Mutating a minibinder against a Halomonadaceae mobile element protein

Target, a mobile element protein from Halomonadaceae (possibly one domain of it): MLPENWDAVQIFLRCSRQWRFAGMGGPTGLDVQAVISVISLYRLPPEQQLERLDQVQLIERGALSVMNEPRN

Starting binder, 92 residues: SEVEDALRELARVAARRLGPSFERVVREFYERTGLDADPDDVSPDEIVRALGTRELREQFLAFFLLHFADEVEESAELRRAARRFLLAIQAQ

Predicted complex (target, then binder):
Amino acid sequence: MLPENWDAVQIFLRCSRQWRFAGMGGPTGLDVQAVISVISLYRLPPEQQLERLDQVQLIERGALSVMNEPRN
Amino acid sequence: SEVEDALRELARVAARRLGPSFERVVREFYERTGLDADPDDVSPDEIVRALGTRELREQFLAFFLLHFADEVEESAELRRAARRFLLAIQAQ
């Protein structure tokens, strides 16, 4: 409960080192199966696993908006 | 250094645009990481001093995005400041 936001940060960082790319474009997102696999290591109840996934995907969404921000 | 300058700018922009919400997130970050930082001093200069390692900087950016993804998506100024910091972390 108290550490759940922190767990999501750690999960994101473990996955963030290898972004998926589509052709010649920038990153398109994390591999969701890799994220789920990392979450499974915490052996959480299903509701909490979904919560962690939602939190990681929120960070991912923010990170993608930042990485794909136009320069000009 | 560029990474310190980028972090200072992100903190300055976030303090202005997000106000007390940003201050609460910084205090929570200090608490969770156990940093030797004054919990009453969430100024950009103190944030730069406290976040002295690449790992802390990466953790802070991820924690910031967790709390403020919507605001970042809505504000070009926040996105640009966050991007500058992200790129600076990667260049370390």
């Amino acid at each position: 409960m108290l550490p759940e936001n922190w767990d999501a940060v750690q999960i994101f960082l473990r996955c963030s080192r290898q972004w998926r790319f589509a052709g010649m474009g920038g990153p398109t997102g994390l591999d969701v199966q890799a994220v789920i696999s990392v979450i499974s290591l915490y052996r959480l109840p299903p509701e909490q696993q979904l919560e962690r996934l939602d939190q990681v995907q929120l960070i991912e969404r923010g990170a993608l908006s930042v990485m794909n921000e136009p320069r000009n | 250094s560029e990474v310190e300058d980028a972090l200072r700018e992100l903190a300055r922009v976030a303090a202005r645009r997000l106000g007390p919400s940003f201050e609460r997130v910084v205090r929570e970050f200090y608490e969770r990481t156990g940093l030797d930082a004054d919990p009453d001093d969430v100024s950009p200069d103190e944030i730069v001093r406290a976040l002295g390692t690449r790992e802390l900087r990466e953790q802070f950016l991820a924690f910031f995005l967790l709390h403020f993804a919507d605001e970042v998506e809505e504000s070009a100024e926040l996105r640009r400041a966050a991007r500058r910091f992200l790129l600076a972390i990667q260049a370390q």

The site is mostly helical. Binder helix 2 rests on target Trp6, while helix 4 covers a largely nonpolar surface that includes target Val9, Phe12, Leu13, Leu58, Ile59, Gly62 and Ala63, with target Arg61 at its edge. Binder helix 5 meets target Ser65, Val66 and Met67, then the loop carrying target Glu69 and Arg71.

Nothing here is measured; the structures and outcomes are all computed predictions. Each variant is built on the best design so far and compared with it. Residues belong to the binder unless marked as the target's.

1. Q: Glu55Arg + Leu87Arg changes residues in helices 4 and 5 that have no lasting contact with the target. Is it harmful or helpful?

A: Helpful, by prediction. Arg55 hydrogen-bonds to target Gln10, as Gln59 now does too, and Glu28 meets target Met1. Arg87 sits near the like-charged target Arg71, so the bonds to target Gln10 seem the likelier source of the gain, though neither mutation is tested alone. Both carry forward.

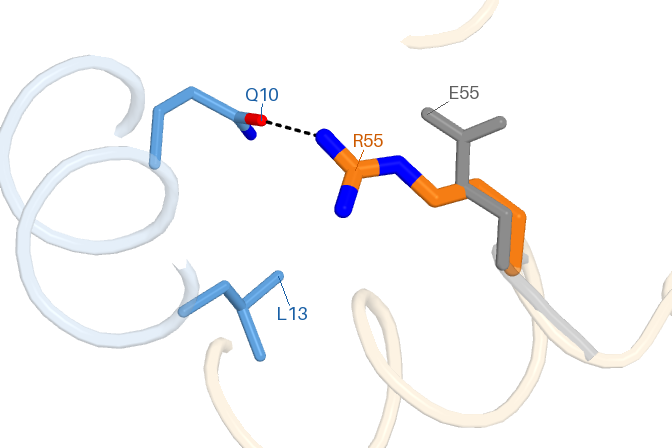
Glu55Arg beside target Gln10 and Leu13, with the old side chain gray, the new one orange and target residues blue. In every panel, a dashed line is a polar contact in that particular model; some don't hold up in repeat predictions, and the text doesn't count them.

2. Q: In helix 2, Glu28 touches target Met1; in helix 5, Arg79 lies against target Ser65 and forms a salt bridge with target Glu69. Is Glu28Lys + Arg79Asn likely to hurt the interaction?

A: Yes, it is predicted to hurt badly. Lys28 loses touch with the target, and Asn79 bonds to the backbone of target Ser65 but cannot replace the salt bridge. Arg80 and Arg83 also stop packing against target Glu69, suggesting a looser hold on the loop. The variant is dropped.

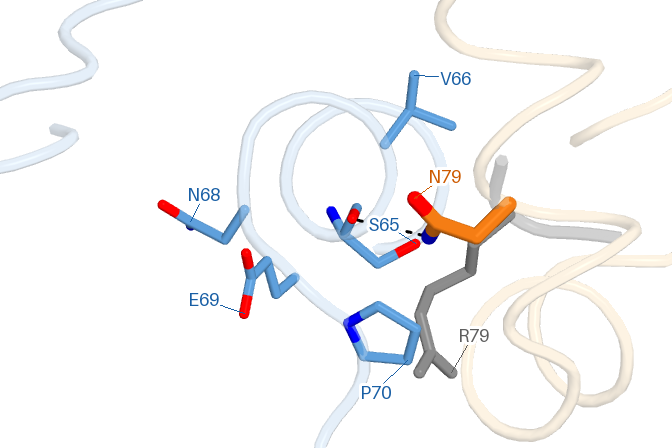
Arg79Asn with target Ser65, Val66 and Glu69.

3. Q: Ala69 rests on target Leu58, while Arg83 hydrogen-bonds to the backbone of target Met67 and Glu69, near target Arg71. Does Ala69Gly + Arg83Gly make this a weaker binder?

A: Yes, much weaker in the model. Gly69 makes no steady contact, and Gly83 only grazes target Val66. Glycine removes the side chains and tends to destabilize helices, and either effect could contribute. Neither mutation is kept.

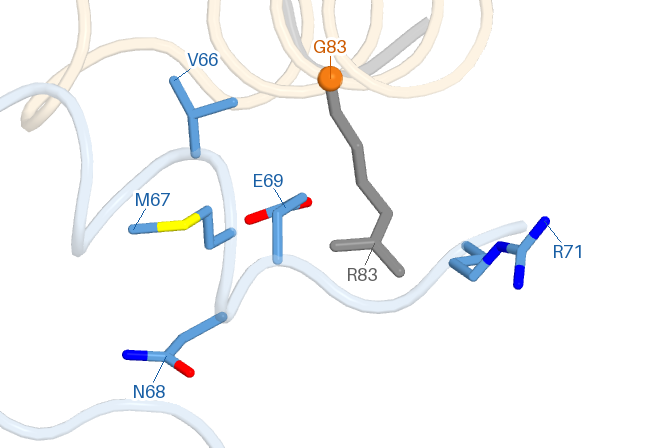
Arg83Gly with target Val66, Met67, Glu69 and Arg71.

4. Q: Phe29 lies against target Trp6, and Ala82 against target Val66. Does the Phe29Tyr + Ala82Val variant still hold onto the target as well as before?

A: No, its predicted hold is far poorer. Both positions keep their partners, but the hydrogen bonds to target Gln10 disappear and Arg54 comes near the like-charged target Arg20. The added hydroxyl or the branched valine may shift how the binder sits, though the local contacts do not explain the loss. Both are discarded.

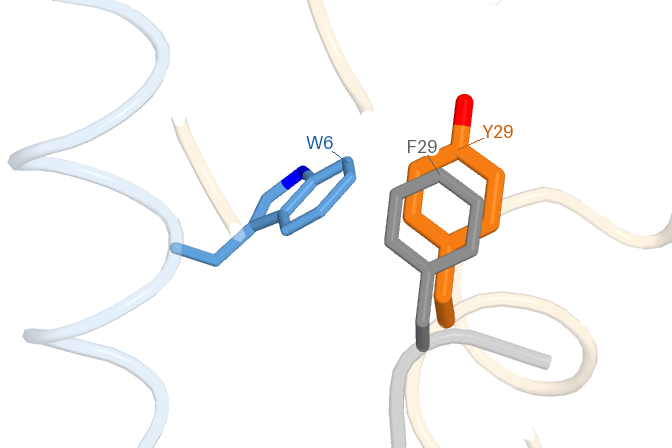
Phe29Tyr with target Trp6.

5. Q: In helix 4, Phe63 covers target Trp6 and Val9, and Leu65 covers target Gly62 and Ala63. Can Phe63Ile + Leu65Glu be regarded as beneficial?

A: No, it is computed to be detrimental. Ile63 touches target Met1 and Val9 but loses the tryptophan. Glu65 keeps the leucine's partners, placing a charge against a nonpolar patch, while Ala62 loses target Leu13 and Ala69 loses target Leu58. Poorer hydrophobic packing is a plausible cause, and the pair is set aside.

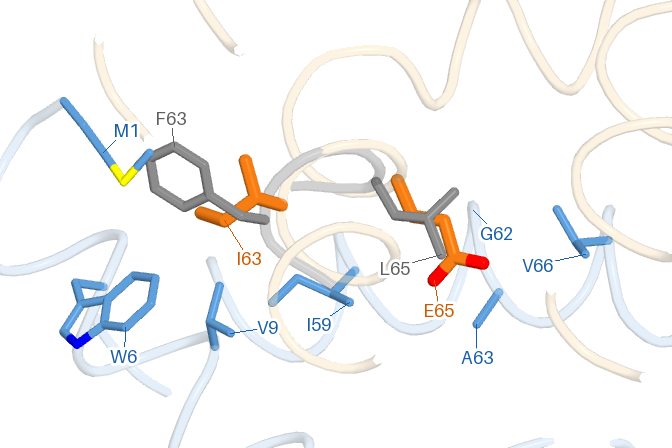
Phe63Ile + Leu65Glu with target Met1, Trp6, Val9, Gly62 and Ala63.

6. Q: Arg55 bonds to target Gln10, and Leu65 sits over target Gly62 and Ala63. Is Arg55Gln + Leu65Lys harmful or helpful?

A: Very harmful, the prediction suggests. The shorter Gln55 loses the hydrogen bond. Lys65 keeps the old contacts and adds target Val66, but its charge probably suits this surface no better than glutamate's. The best design so far stands.

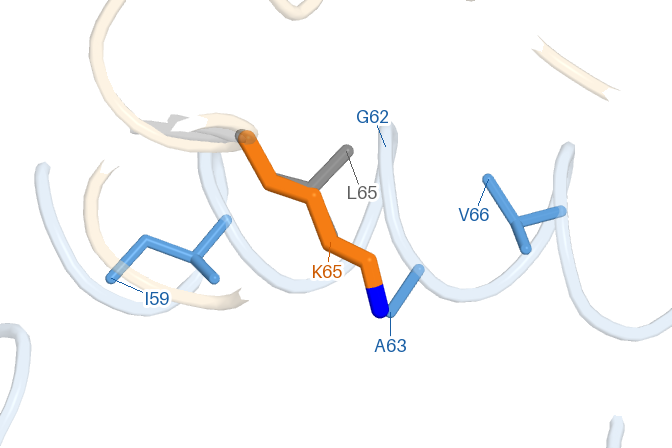
Leu65Lys with target Ile59, Gly62, Ala63 and Val66.

7. Q: Phe63Arg + Ala82Ile replaces the ring on target Trp6 and Val9 and the methyl group on target Val66. Is it likely to hurt the interaction?

A: Yes, severely, by prediction. The binder can no longer be placed reliably, so its new contacts are unknown. A charge in the hydrophobic patch, crowding at position 82, or both could be responsible. Neither is retained.

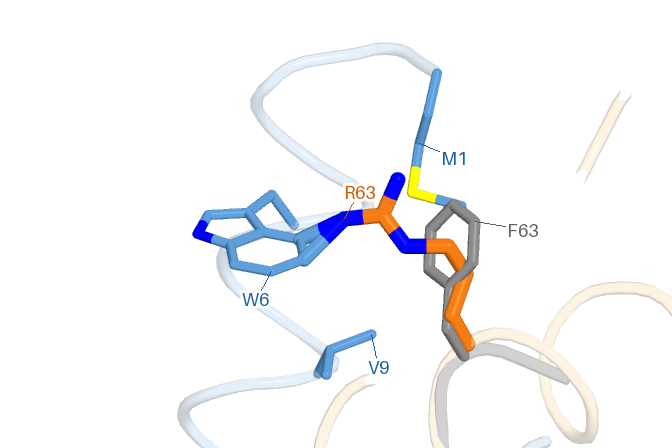
Phe63Arg with target Met1, Trp6 and Val9.

8. Q: Leu65 touches target Gly62 and Ala63, and Leu66 fits among target Asn5, Gln55 and Ile59. Does Leu65Met + Leu66Asn weaken the binder?

A: Yes, modelled binding is weaker. Met65 reaches target Ile59, Gly62 and Val66, while Asn66 keeps only target Ile59. Since methionine remains nonpolar and in contact, the polar asparagine is the likelier cause, though it is not isolated. Both leucines stay.

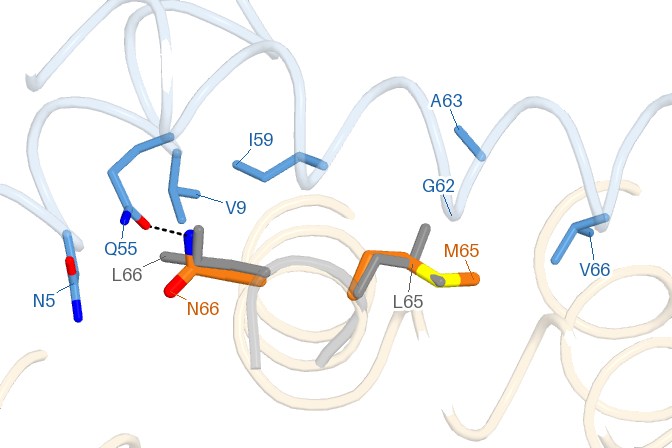
Leu65Met + Leu66Asn with target Asn5, Gln55, Ile59, Gly62 and Val66.

9. Q: In helix 5, Ala76 just brushes target Glu69, and Arg83 bonds to the backbone of target Met67 and Glu69. Does the Ala76Met + Arg83Met variant hold on as well as before?

A: No, it is expected to hold on far less well. No dependable arrangement of the complex emerges. Methionine cannot reproduce arginine's hydrogen bonds, which may leave the target loop unanchored. The variant is dropped.

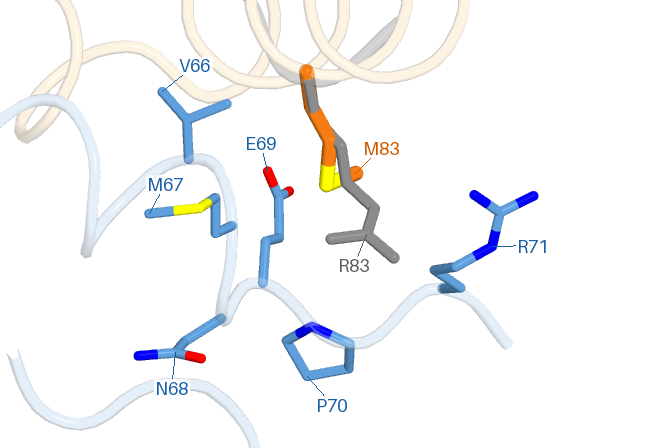
Arg83Met with target Val66, Met67, Glu69 and Arg71.

10. Q: Ala76 hardly reaches target Glu69, and Arg87 sits close to target Arg71. Can Ala76Arg + Arg87Lys be regarded as beneficial?

A: Yes, it is predicted to be beneficial. Arg76 forms a salt bridge with target Glu69 and bonds to the backbone of target Asn72, a residue Arg80 now touches too. Lys87 has no steady target contact. Added attraction and reduced repulsion may both count, and both mutations carry forward.

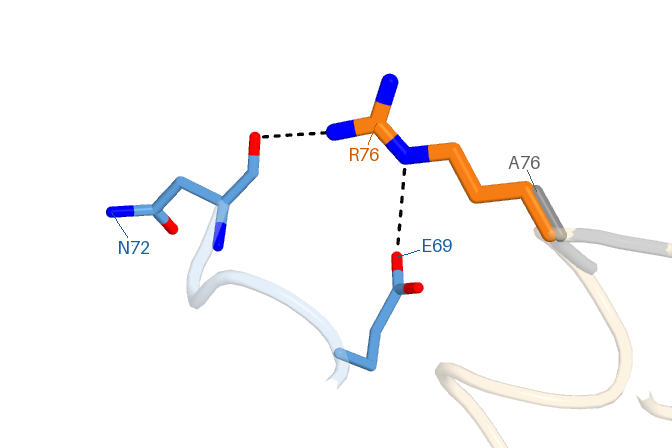
Ala76Arg with target Glu69 and Asn72.

11. Q: Leu65 covers target Gly62 and Ala63. Arg80 pairs with target Glu69, touches target Asn72 and bonds to the backbone of target Pro70. Is Leu65Arg + Arg80Asp harmful or helpful?

A: Very harmful, according to the model, which leaves the binder's placement uncertain. Chemistry suggests that Arg65 brings charge to a nonpolar patch, while Asp80 would repel target Glu69. Neither is kept.

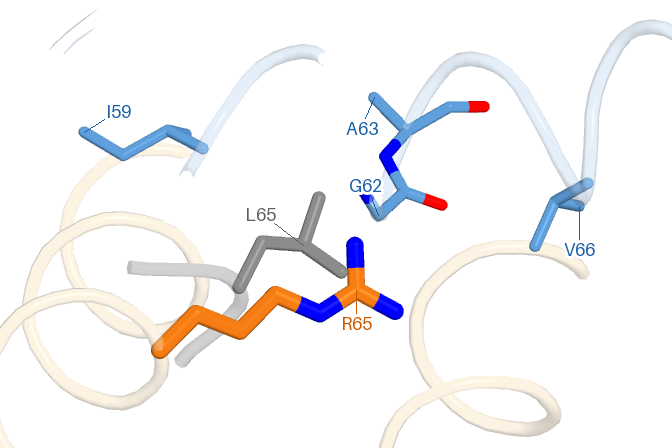
Leu65Arg with target Ile59, Gly62, Ala63 and Val66.

12. Q: Glu73, in helix 4, forms a salt bridge with target Arg61, as Arg79 does with target Glu69. Is Glu73Tyr + Arg79Glu likely to hurt the interaction?

A: Yes, the predicted damage is large, and there is no trustworthy complex to inspect. Tyrosine lacks the charge to pair with target Arg61, and Glu79 would face another acid, so lost charge matching is a reasonable inference. The pair is discarded.

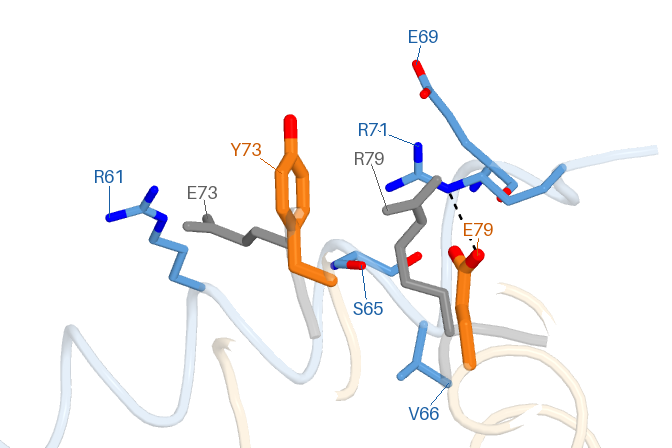
Glu73Tyr + Arg79Glu with target Arg61, Ser65 and Glu69.

13. Q: Arg79 and Arg80 both form salt bridges with target Glu69. Does Arg79His + Arg80Gln make this a weaker binder?

A: Yes, weaker as computed. His79 bonds to the backbone of target Ser65 and Asn68, both new residues touch target Pro70, and Glu58 and Leu61 reach target Trp19. However, target Glu69 loses its salt bridges to positions 76, 79 and 80, and the new contacts apparently do not compensate. The arginines stay.

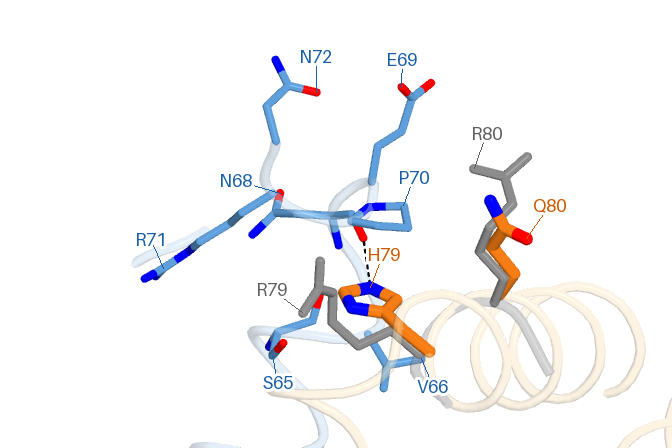
Arg79His + Arg80Gln with target Ser65, Asn68, Glu69 and Pro70.

14. Q: Glu28 rests on target Met1, and Ala82 on target Val66. Does the Glu28Asp + Ala82Leu variant still hold on as well?

A: No, it is predicted to hold on less well. Asp28 scarcely reaches target Met1, while Leu82 stays on target Val66. Leu65 gains target Ile59, but Arg80 stops packing against target Asn72. The shorter acid may matter, or leucine may nudge helix 5 aside. Neither is adopted.

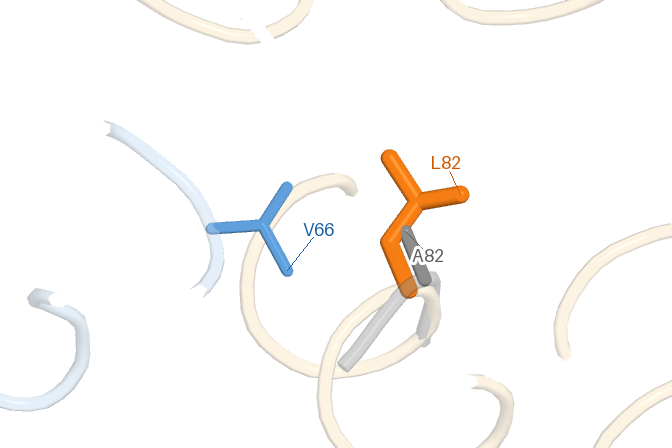
Ala82Leu with target Val66.

15. Q: In helix 4, Glu58 grazes target Leu13, and Asp70 forms a salt bridge with target Arg61. Can Glu58Gln + Asp70Pro be regarded as beneficial?

A: Yes, the model finds it beneficial. Gln58 still only grazes target Leu13, and Pro70 gives up the salt bridge for faint contact with target Leu58 and Arg61. These contacts do not explain the gain; a stiffer backbone or less negative charge might. Both mutations join the best design so far.

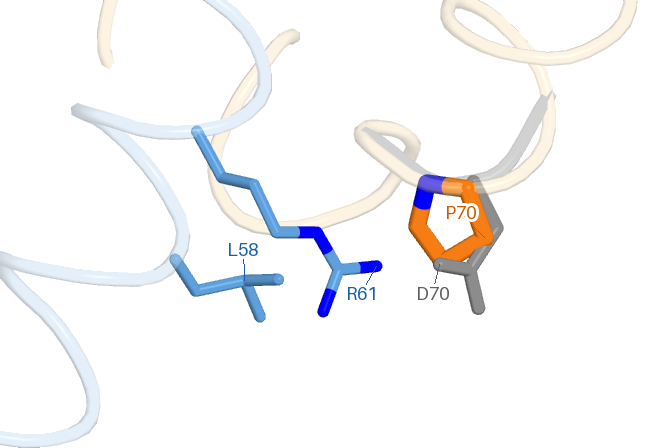
Asp70Pro with target Leu58 and Arg61.

16. Q: Glu73 pairs with target Arg61, while Arg80 pairs with target Glu69 and now hydrogen-bonds to target Asn72. Is Glu73Lys + Arg80Lys harmful or helpful?

A: Harmful, by prediction. Lys73 leaves target Arg61 and merely brushes target Ser65. Lys80 touches target Glu69, but the salt bridge and hydrogen bond are gone. Reversing the charge at 73 and losing arginine's broad bonding group at 80 may each contribute. The variant is set aside.

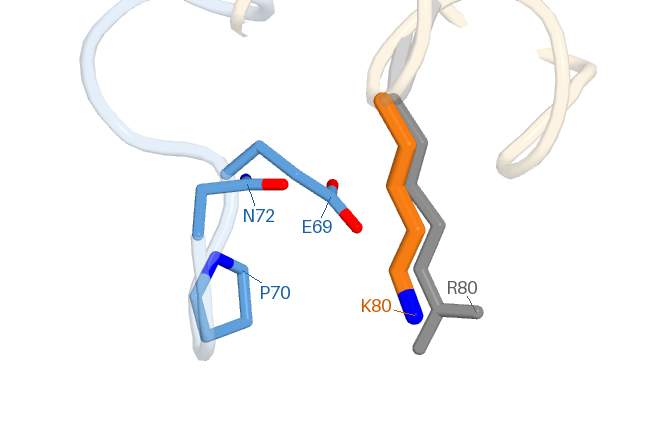
Arg80Lys with target Glu69, Pro70 and Asn72.

17. Q: Arg32, in helix 2, bonds to the backbone of target Leu2 and lies on target Pro3 and Trp6, while Arg76 pairs with target Glu69. Is Arg32Leu + Arg76Leu likely to hurt the interaction?

A: Yes, it is expected to hurt. Leu32 keeps only target Trp6, Leu76 hardly touches target Glu69, and Arg80 loses its packing there. Leucine probably lacks the reach and polarity these edge positions use. Neither mutation is kept.

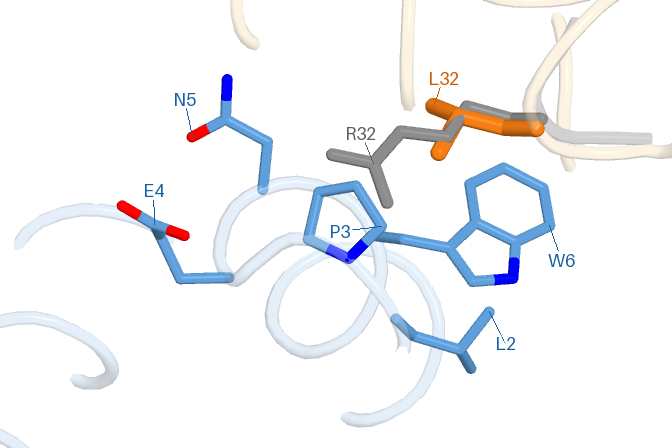
Arg32Leu with target Leu2, Pro3 and Trp6.

18. Q: Leu66 nestles against target Asn5, Gln55 and Ile59, and Arg79 touches target Ser65 and pairs with target Glu69. Does Leu66His + Arg79Glu weaken the binder?

A: Yes, predicted binding is far weaker, and the placement is too uncertain to read contacts from. Histidine may fit the leucine's niche poorly, and Glu79 would presumably repel target Glu69. Both are discarded.

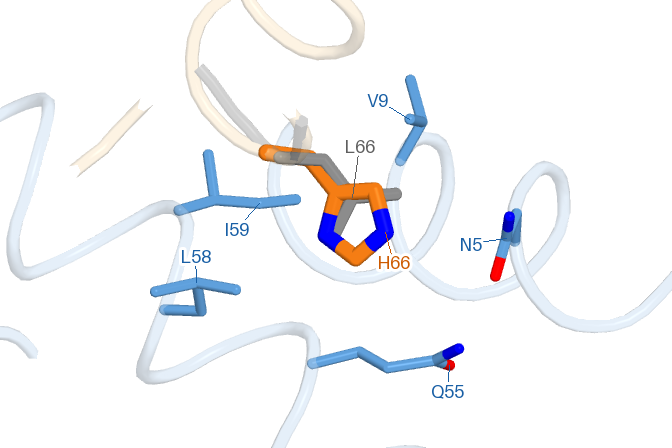
Leu66His, laid onto the earlier design's pose, with target Asn5, Gln55 and Ile59.

The best design overall is variant 15, which differs from the start by Glu55Arg + Glu58Gln + Asp70Pro + Ala76Arg + Leu87Lys. It is predicted to be far better than the starting binder, and its interface is modelled with confidence.

Final sequence: SEVEDALRELARVAARRLGPSFERVVREFYERTGLDADPDDVSPDEIVRALGTRRLRQQFLAFFLLHFAPEVEESRELRRAARRFLKAIQAQ

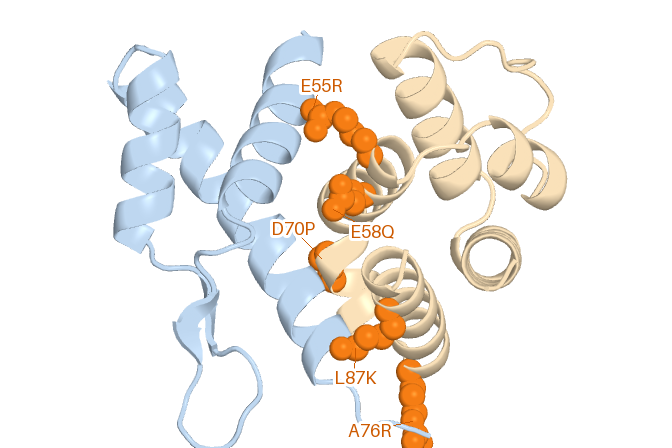
The whole final complex, with the target pale blue, the binder pale orange and side chains that differ from the start as orange spheres.

What does this target want from a binder? Because the mutations come in pairs, preferences at single positions are inferences. The predictions favor a nonpolar center: aromatic Phe63 on target Trp6 and Val9, Leu65 over target Gly62 and Ala63, and Leu66 against target Ile59. Small alanines at 62, 69 and 82 fill out this surface, along with Phe29 on target Trp6 and Leu86 on target Met67.

Around that center, they favor long, charged side chains. Arginines at 76, 79 and 80 form salt bridges with target Glu69, and Arg83 bonds to its backbone. Arg55 and Gln59 bond to target Gln10, Arg32 reaches the backbone of target Leu2, and Glu73 pairs with target Arg61, whereas the acid at 70 appears dispensable. The predictions argue against charge at 63 or 65, polar residues at 66 and anything larger than alanine at 82. They also disfavor giving up the acid at 73 or replacing the arginines around target Glu69, particularly with acids.